# A minibinder against a FlgD Ig-like domain-containing protein

The binder covers a broad surface of its target, a FlgD Ig-like domain-containing protein from Oscillatoriales. This surface includes a leucine-rich N-terminal helix, the stretch of chain that follows it, and the edge of a strand near the C-terminus. The structures and the changes in binding described here are all computed, with none measured in the lab.

Target sequence: MTLKHLLTTLTLLGTSLASVGLTCPTNLPDDLAYQRRDNPSRCEGINRQSVSGSFSLVSFATSNVTSYDNPLQLRIPGVGSNPNLRVRSYQRRYQLDSLQLQRQQNRYQVDLNTRILRESHVPPNSLRALAQLPGSQPAYVPVIIGSPTNHYEIVFYSPSRVLIRSLEIRRNNQVVHRDSRPSPRQGEIRFTWDGRNQPAGDYQLRVEAEIQQRGIAPQSVTRVSRFHHDPSWLSQ

Starting design, 74 residues: DDDREFELFEFVDEDGDRFLVIGYKAEDKAEVEELIDIFEDLADELYEEGIIPSPDFTVINIPPYQVYFIAELN

The two are predicted to dock like this:
């Protein structure tokens, strides 16, 4: 179907694609794994690793926290709908998903209990924070962990080996930052961006990668996400 | 008007998470890049219509240039 027909179909059906037989099987026995509803090639190469988070953004933050000697506050700049904040450490499987954020003027904030973090042996440099503002402009917003630095840290986590061929930050379809990794990585994959010379506004994070799985040809993946930036959120 | 013929389906992963998938066989790398730009506009439209909860999307390119747009469903 053409894009015009596709949009009309989705508007009429919403999320009812399964009721008209427009689905791909995902839970096949290993000896029958290539069995598909309409056309075997239709779903070939789509798997759990390439769709359900073979690598994912887990932190977009600025932080100068090196110890738990001082109180620790997380701040999310922005006003409006209550943001969705996720905080975790992959080194100690520490996770907070249902934080009660307090709204103060132009931001949301939460105090973390540093005694519990110390007792749980969570390294201060392992805190990963990801926030998304819902509503009319849904986008990631950098989290300020303690005090800001002069750059953001952008962290992905991958359970499989992944080659990040390019990470691009774009504004108005222009690339303002480009990075990559020269070899495949697994676990936490860290990038930095010095946004101090870039104007406040809406940005796009575009990642091109190859996912490597044992016994499967490498799969090329492009991920596109939106985020807000303001240079005032960084230290000078 | 875009006259390209796309495939539309739902993919459900092992955890039961649901995804909107749109497939197209591109001719070359230049067409893949063009499709990604088209998919940026499509994701915004799908979000504005309430079909997807976020305009974020993934594109998978399986050689020779089988392209899939993928977005999470509610």
């Amino acid at each position: 179907m053409t894009l015009k027909h596709l949009l009309t179909t989705l508007t009429l059906l919403g999320t009812s694609l399964a009721s008209v037989g427009l689905t791909c099987p995902t839970n096949l026995p290993d000896d029958l794994a290539y069995q598909r509803r309409d056309n075997p090639s239709r779903c070939e190469g789509i798997n759990r690793q390439s769709v359900s988070g073979s690598f994912s953004l887990v932190s977009f933050a600025t932080s100068n926290v090196t110890s738990y000697d001082n109180p620790l506050q997380l701040r999310i700049p922005g006003v409006g709908s209550n943001p969705n904040l996720r905080v975790r450490s992959y080194q100690r499987r520490y996770q907070l998903d249902s934080l009660q954020l307090q709204r103060q003027q132009n931001r949301y904030q939460v105090d973390l209990n540093t005694r519990i973090l110390r007792e749980s042996h969570v390294p201060p440099n392992s805190l990963r924070a990801l926030a998304q503002l819902p509503g009319s402009q849904p986008a990631y917003v950098p989290v300020i962990i303690g005090s800001p630095t002069n750059h953001y840290e952008i962290v992905f986590y991958s359970p499989s080996r992944v080659l990040i061929r390019s990470l691009e930050i774009r504004r108005n379809n222009q690339v303002v930052h480009r990075d990559s990794r020269p070899s495949p990585r697994q676990g936490e994959i860290r990038f930095t961006w010095d946004g101090r010379n870039q104007p406040a506004g809406d940005y796009q994070l575009r990642v091109e990668a190859e996912i490597q799985q044992r016994g499967i040809a490498p799969q090329s993946v492009t991920r596109v996400s939106r985020f807000h930036h303001d240079p005032s959120w960084l230290s000078q | 008007d875009d006259d390209r013929e796309f495939e539309l389906f739902e993919f459900v992963d092992e955890d039961g998470d649901r995804f909107l998938v749109i497939g197209y066989k591109a001719e070359d790398k230049a067409e893949v890049e063009e499709l990604i730009d088209i998919f940026e506009d499509l994701a915004d439209e799908l979000y504005e219509e309430g079909i997807i909860p976020s305009p974020d999307f993934t594109v998978i390119n399986i050689p020779p240039y089988q392209v899939y747009f993928i977005a999470e469903l509610n």

At the start, the binder's helix and first two strands hold the target's N-terminal region, while its third strand pairs with the target backbone at Ser220, Thr222 and Val224. Each design is made from the running best and compared with it.

## 1. Phe57Arg

Following Phe57Arg, the binder is predicted to bind about as strongly as before. In the third strand, arginine keeps phenylalanine's backbone hydrogen bond and packing with target Val224, but brings a positive charge near target Arg206. Elsewhere, contacts form with target Pro138 and Val221, while binder Ile36 and Glu40 lose theirs with target Thr222 and Gln204. These changes may offset one another. The starting design remains the running best.

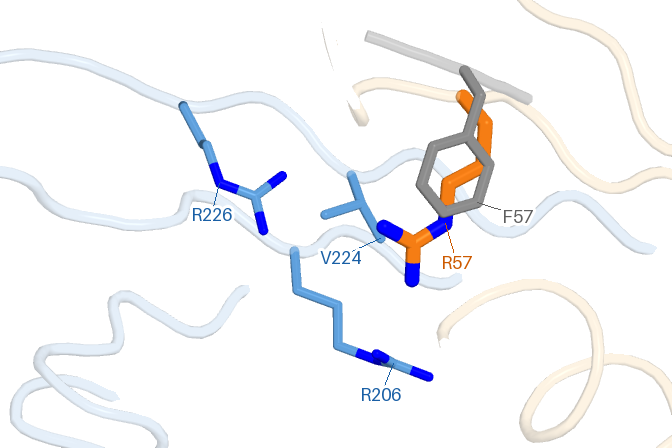
Phe57Arg, with the old side chain in gray, the new one in orange, and target Arg206, Val224 and Arg226 in blue. Each close-up shows one of several predicted models, with close polar atoms joined by dashes; the description keeps to bonds found in a majority of the models.

## 2. Val59Asn

In terms of predicted binding, Val59Asn makes the binder inferior to the running best. Valine sits in the third strand, its backbone hydrogen-bonded to that of target Thr222. The edited binder cannot be placed reliably, so its contacts are unknown. Asparagine favors strands less than valine does and may unsettle the pairing. Valine stays.

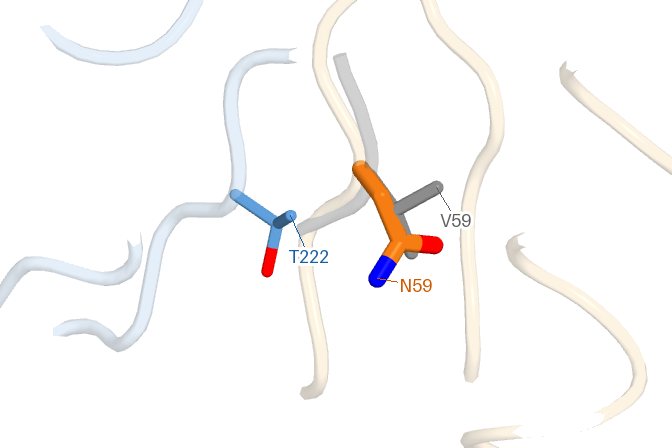
Val59Asn, shown with target Thr222.

## 3. Phe9Asp

In the presence of Phe9Asp, modelled binding appears diminished. This first-strand phenylalanine rests against target Cys24, Arg42 and Ile46. No dependable complex emerges with aspartate, whose small, charged side chain is probably a poor substitute for the ring's nonpolar surface. The edit is dropped.

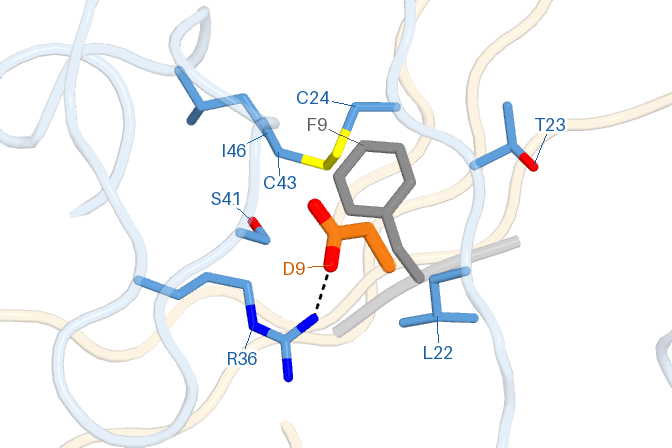
Phe9Asp, with target residues including Leu22, Cys24 and Ile46.

## 4. Ile51Leu

Following Ile51Leu, the binder is expected to bind about as strongly as before. Both side chains touch target Leu10 from the loop after the binder's helix, which suggests that either aliphatic shape serves this contact. Isoleucine is retained.

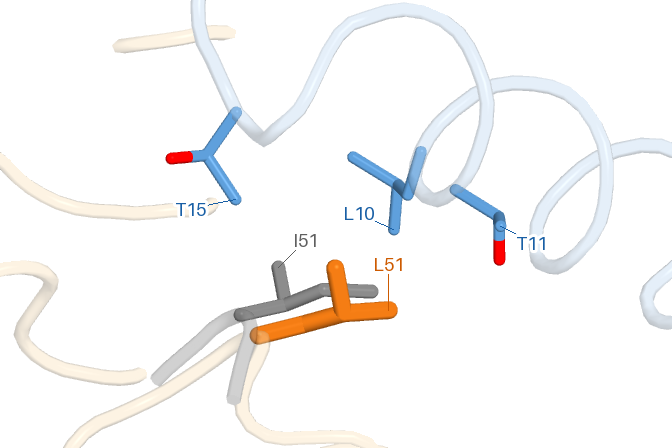
Ile51Leu beside target Leu10, Thr11 and Thr15.

## 5. Glu10Leu

Glu10Leu leaves the binder inferior to the running best in computed binding. In the first strand, glutamate lies against target Leu17 and Thr23 and makes backbone hydrogen bonds with target Leu22 and Cys24. How the leucine version would sit is uncertain, but a purely nonpolar side chain may suit this partly polar site less well. Glutamate stays.

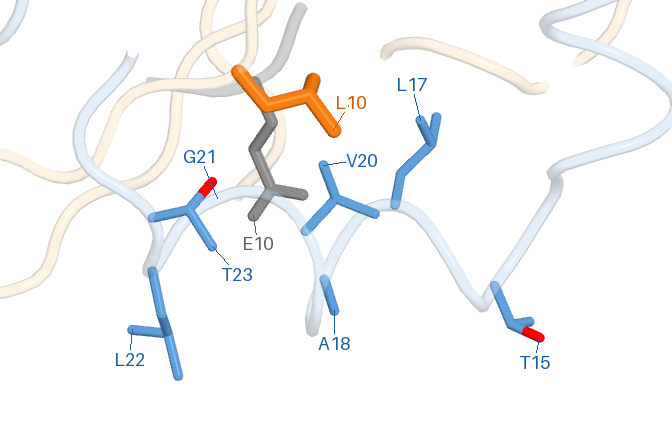
Glu10Leu, with target residues including Leu17, Leu22 and Thr23.

## 6. Glu49Arg

In the presence of Glu49Arg, predicted binding appears enhanced. From the binder's helix, glutamate only grazes target Thr11. Arginine hydrogen-bonds to Thr11 and to the backbone of target Leu7, and also lies against that leucine. Its reach and its hydrogen-bond donors, which glutamate lacks, plausibly explain the gain. This design becomes the running best.

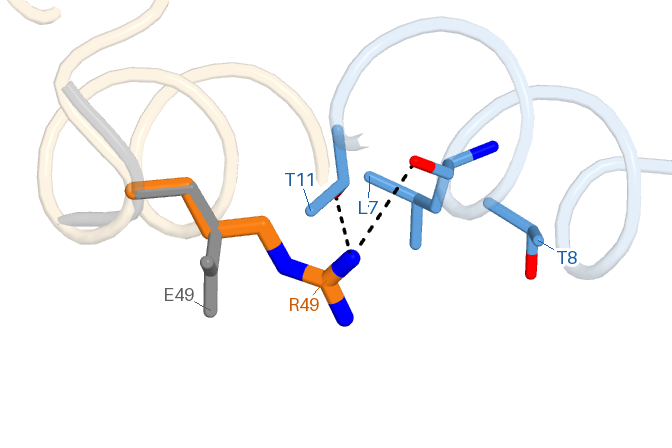
Glu49Arg near target Leu7, Thr8 and Thr11, with the old binder superimposed on the new pose.

## 7. Arg49Thr

Following Arg49Thr, the binder is predicted to bind more weakly. Arginine's links to target Leu7 and Thr11 disappear, and threonine makes no lasting contact in their place. Although it can form hydrogen bonds, it is probably too short to bridge the two helices. Arginine stays.

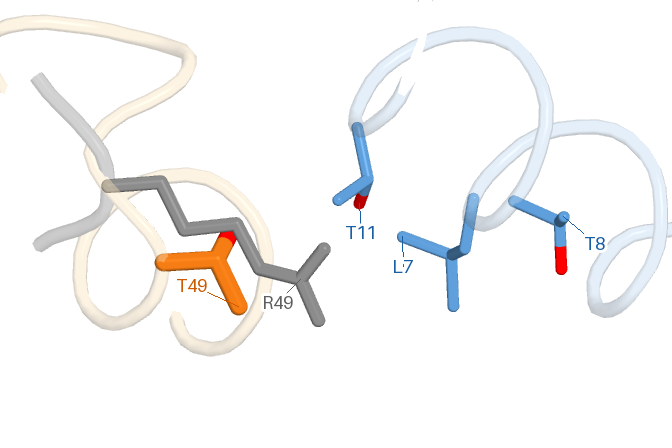
Arg49Thr, shown with target Leu7, Thr8 and Thr11.

## 8. Phe6Tyr

In terms of modelled binding, Phe6Tyr makes the binder inferior to the running best. In the binder's N-terminal loop, both residues bond to the backbone of target Met1 and rest on target Leu3, and binder Phe11 even gains a contact with target Arg48. The contacts do not explain the decline. The edit is dropped.

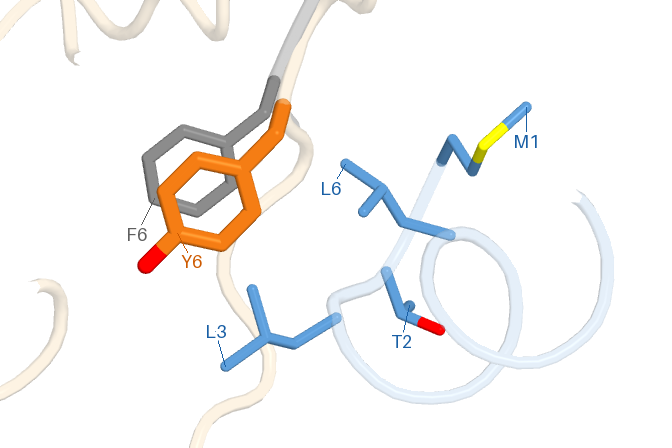
Phe6Tyr beside target Met1, Thr2, Leu3 and Leu6.

## 9. Phe57Arg

In the presence of Phe57Arg, now on a binder carrying Arg49, computed binding appears diminished. Both side chains lie against target Val224, so the contacts offer no clear cause. The same edit is about neutral in design 1, which suggests that its effect depends on the rest of the binder. Phenylalanine stays.

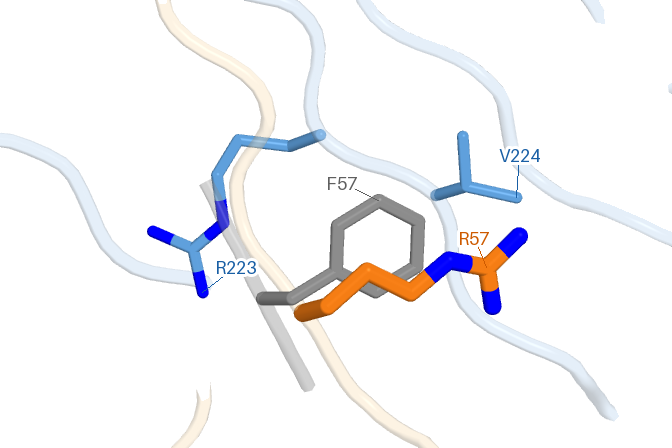
Phe57Arg beside target Arg223 and Val224.

## 10. Arg49Asn

Following Arg49Asn, the binder is expected to bind more weakly. Asparagine loses the hold on target Leu7 and Thr11 and finds no consistent partner, although binder Leu8 picks up a contact with target Leu17. As with threonine, polarity seems insufficient without arginine's length. Arginine is retained.

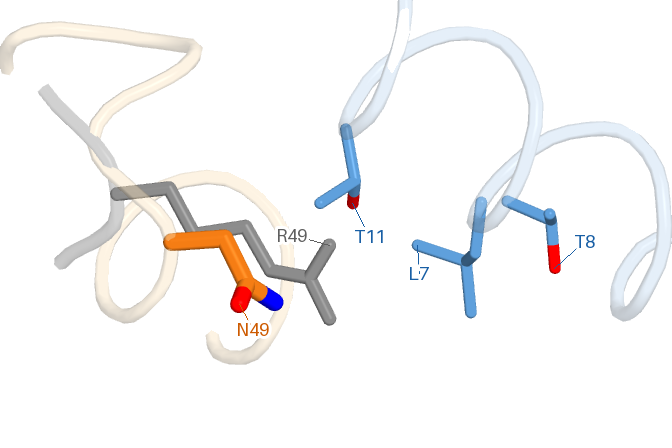
Arg49Asn, shown with target Leu7, Thr8 and Thr11.

## 11. Asp56Tyr

Asp56Tyr makes the binder far inferior to the running best in predicted binding. In the loop before the third strand, aspartate forms a salt bridge with target Arg223 and hydrogen bonds with target Tyr140 and Ser225. The tyrosine version has no trustworthy placement. A bulky, neutral ring cannot supply the salt bridge and probably disrupts this compact polar network. Aspartate stays.

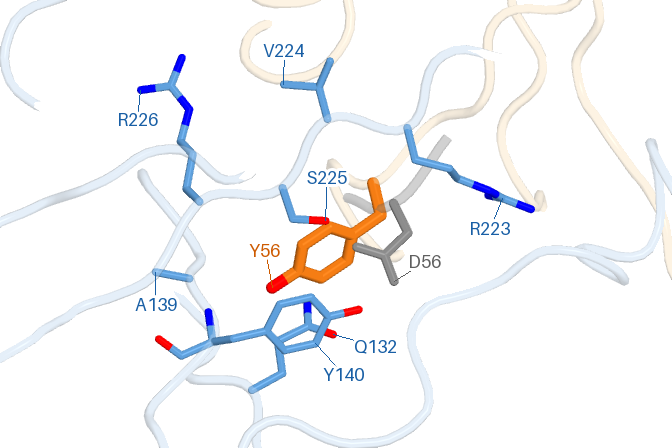
Asp56Tyr, with target residues including Tyr140, Arg223 and Ser225.

## 12. Glu14Gln

In the presence of Glu14Gln, modelled binding appears greatly diminished. In the running best, this glutamate in the loop after the first strand touches target Asn27; with glutamine, the bound arrangement is uncertain. That contact hardly explains so large a loss. The charge may matter, since the same glutamate pairs with target Arg48 in the starting design. The edit is dropped.

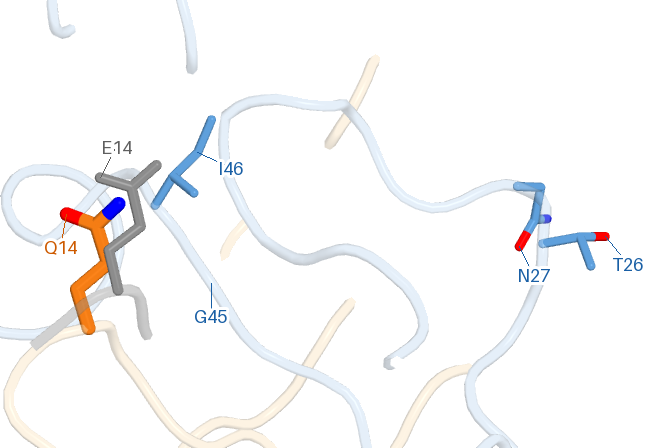
Glu14Gln near target Thr26, Asn27, Gly45 and Ile46.

## 13. Leu20Phe

Following Leu20Phe, the binder is predicted to bind much more weakly. This second-strand leucine meets target Leu10, and the edited binder cannot be positioned with confidence. Both side chains are hydrophobic, so the likely problem is fitting a larger, rigid ring against the target helix. Leucine stays.

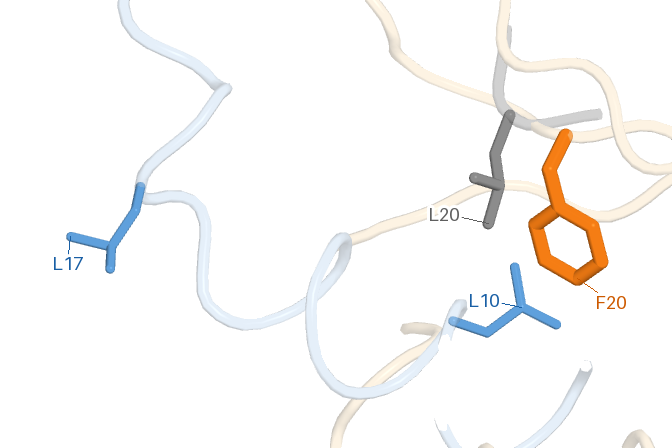
Leu20Phe beside target Leu10 and Leu17.

## 14. Glu10Val

In terms of computed binding, Glu10Val makes the binder inferior to the running best. Valine preserves the contact with target Leu17 and the backbone bonds with target Leu22 and Cys24, but loses glutamate's hydrogen bond to target Thr23. Together with design 5, this suggests that a nonpolar side chain does only part of the job here. Glutamate is retained.

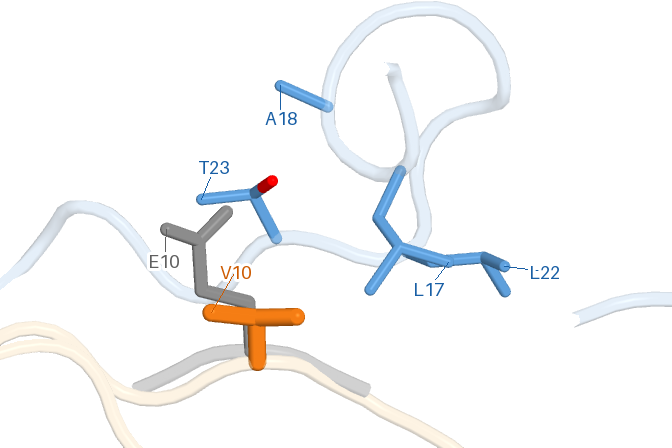
Glu10Val near target Leu17, Ala18, Leu22 and Thr23.

## 15. Pro53Trp

In the presence of Pro53Trp, predicted binding appears greatly enhanced. Proline, in the loop after the binder's helix, scarcely reaches target Arg86. Tryptophan lies against target Arg86, Arg88, Arg128 and Tyr140, and makes a backbone hydrogen bond to Arg86. Binder Glu72 also gains a salt bridge with target Arg88, and binder Asn74 a hydrogen bond with target Arg86. A broad indole ring suits arginine and aromatic neighbors, so it probably engages a patch that proline leaves nearly unused. This design becomes the running best.

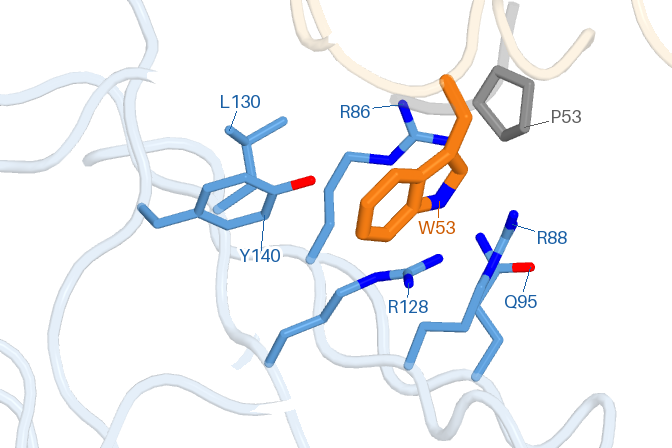
Pro53Trp, with target residues including Arg86, Arg88, Arg128 and Tyr140.

## 16. Phe57Gln

Following Phe57Gln, the binder is expected to bind much more weakly. Glutamine keeps the backbone bond with target Val224 but no longer packs against it, and binder Leu42 loses contact with target Leu3. Arginine preserves the Val224 packing and costs less, so covering this valine may matter, although those edits are made on different backgrounds. Phenylalanine stays.

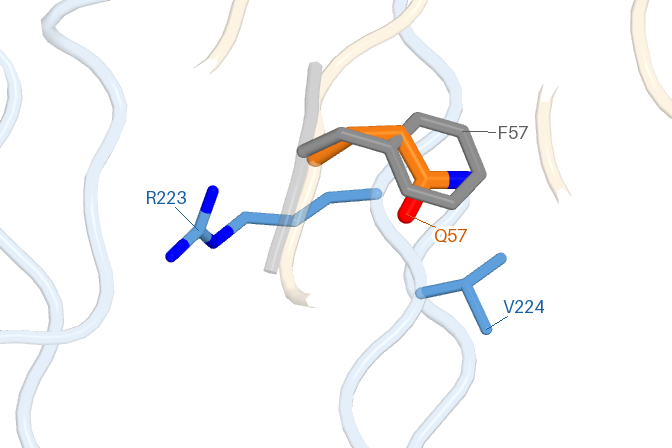
Phe57Gln beside target Arg223 and Val224.

## The overall best design

The best design carries Glu49Arg + Pro53Trp. Its predicted binding is far better than that of the starting design, and its interface is modelled with confidence.

Final sequence: DDDREFELFEFVDEDGDRFLVIGYKAEDKAEVEELIDIFEDLADELYERGIIWSPDFTVINIPPYQVYFIAELN

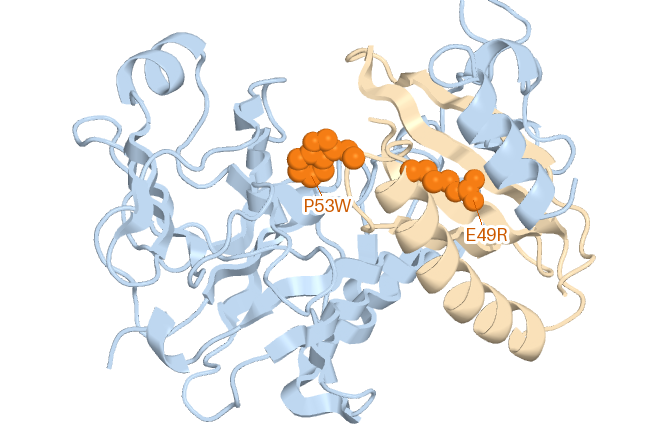
The whole final complex, with the target in pale blue, the binder in pale orange, and the side chains changed by Glu49Arg + Pro53Trp as orange spheres.

## What this target wants from a binder

Along the target's N-terminal helix, the predictions favor closely fitted nonpolar side chains, supplied by binder Phe6, Leu8, Leu20, Ile22, Leu42, Leu46 and Ile51. Leucine serves about equally well at 51, but tyrosine at 6 and especially phenylalanine at 20 are disfavored. Binder position 49 does best with arginine, a long hydrogen-bond donor that reaches target Leu7 and Thr11 where shorter polar residues do not.

At the patch formed by target Arg86, Arg88, Arg128 and Tyr140, the predictions favor a large aromatic, binder Trp53. Acidic residues complement the surrounding charge: binder Glu72 pairs with target Arg88 and Arg128, and binder Asp56 with target Arg223. Along the target's strand edge, they favor backbone pairing through hydrophobic, strand-forming residues, binder Phe57 and Val59, over the polar replacements tried.

Elsewhere on the binder, the predictions favor keeping the ring of Phe9 and the glutamates at 10 and 14. Replacing the interface's acidic residues with neutral ones is best avoided, since every such edit tried at binder positions 10, 14 and 56 lowers predicted binding.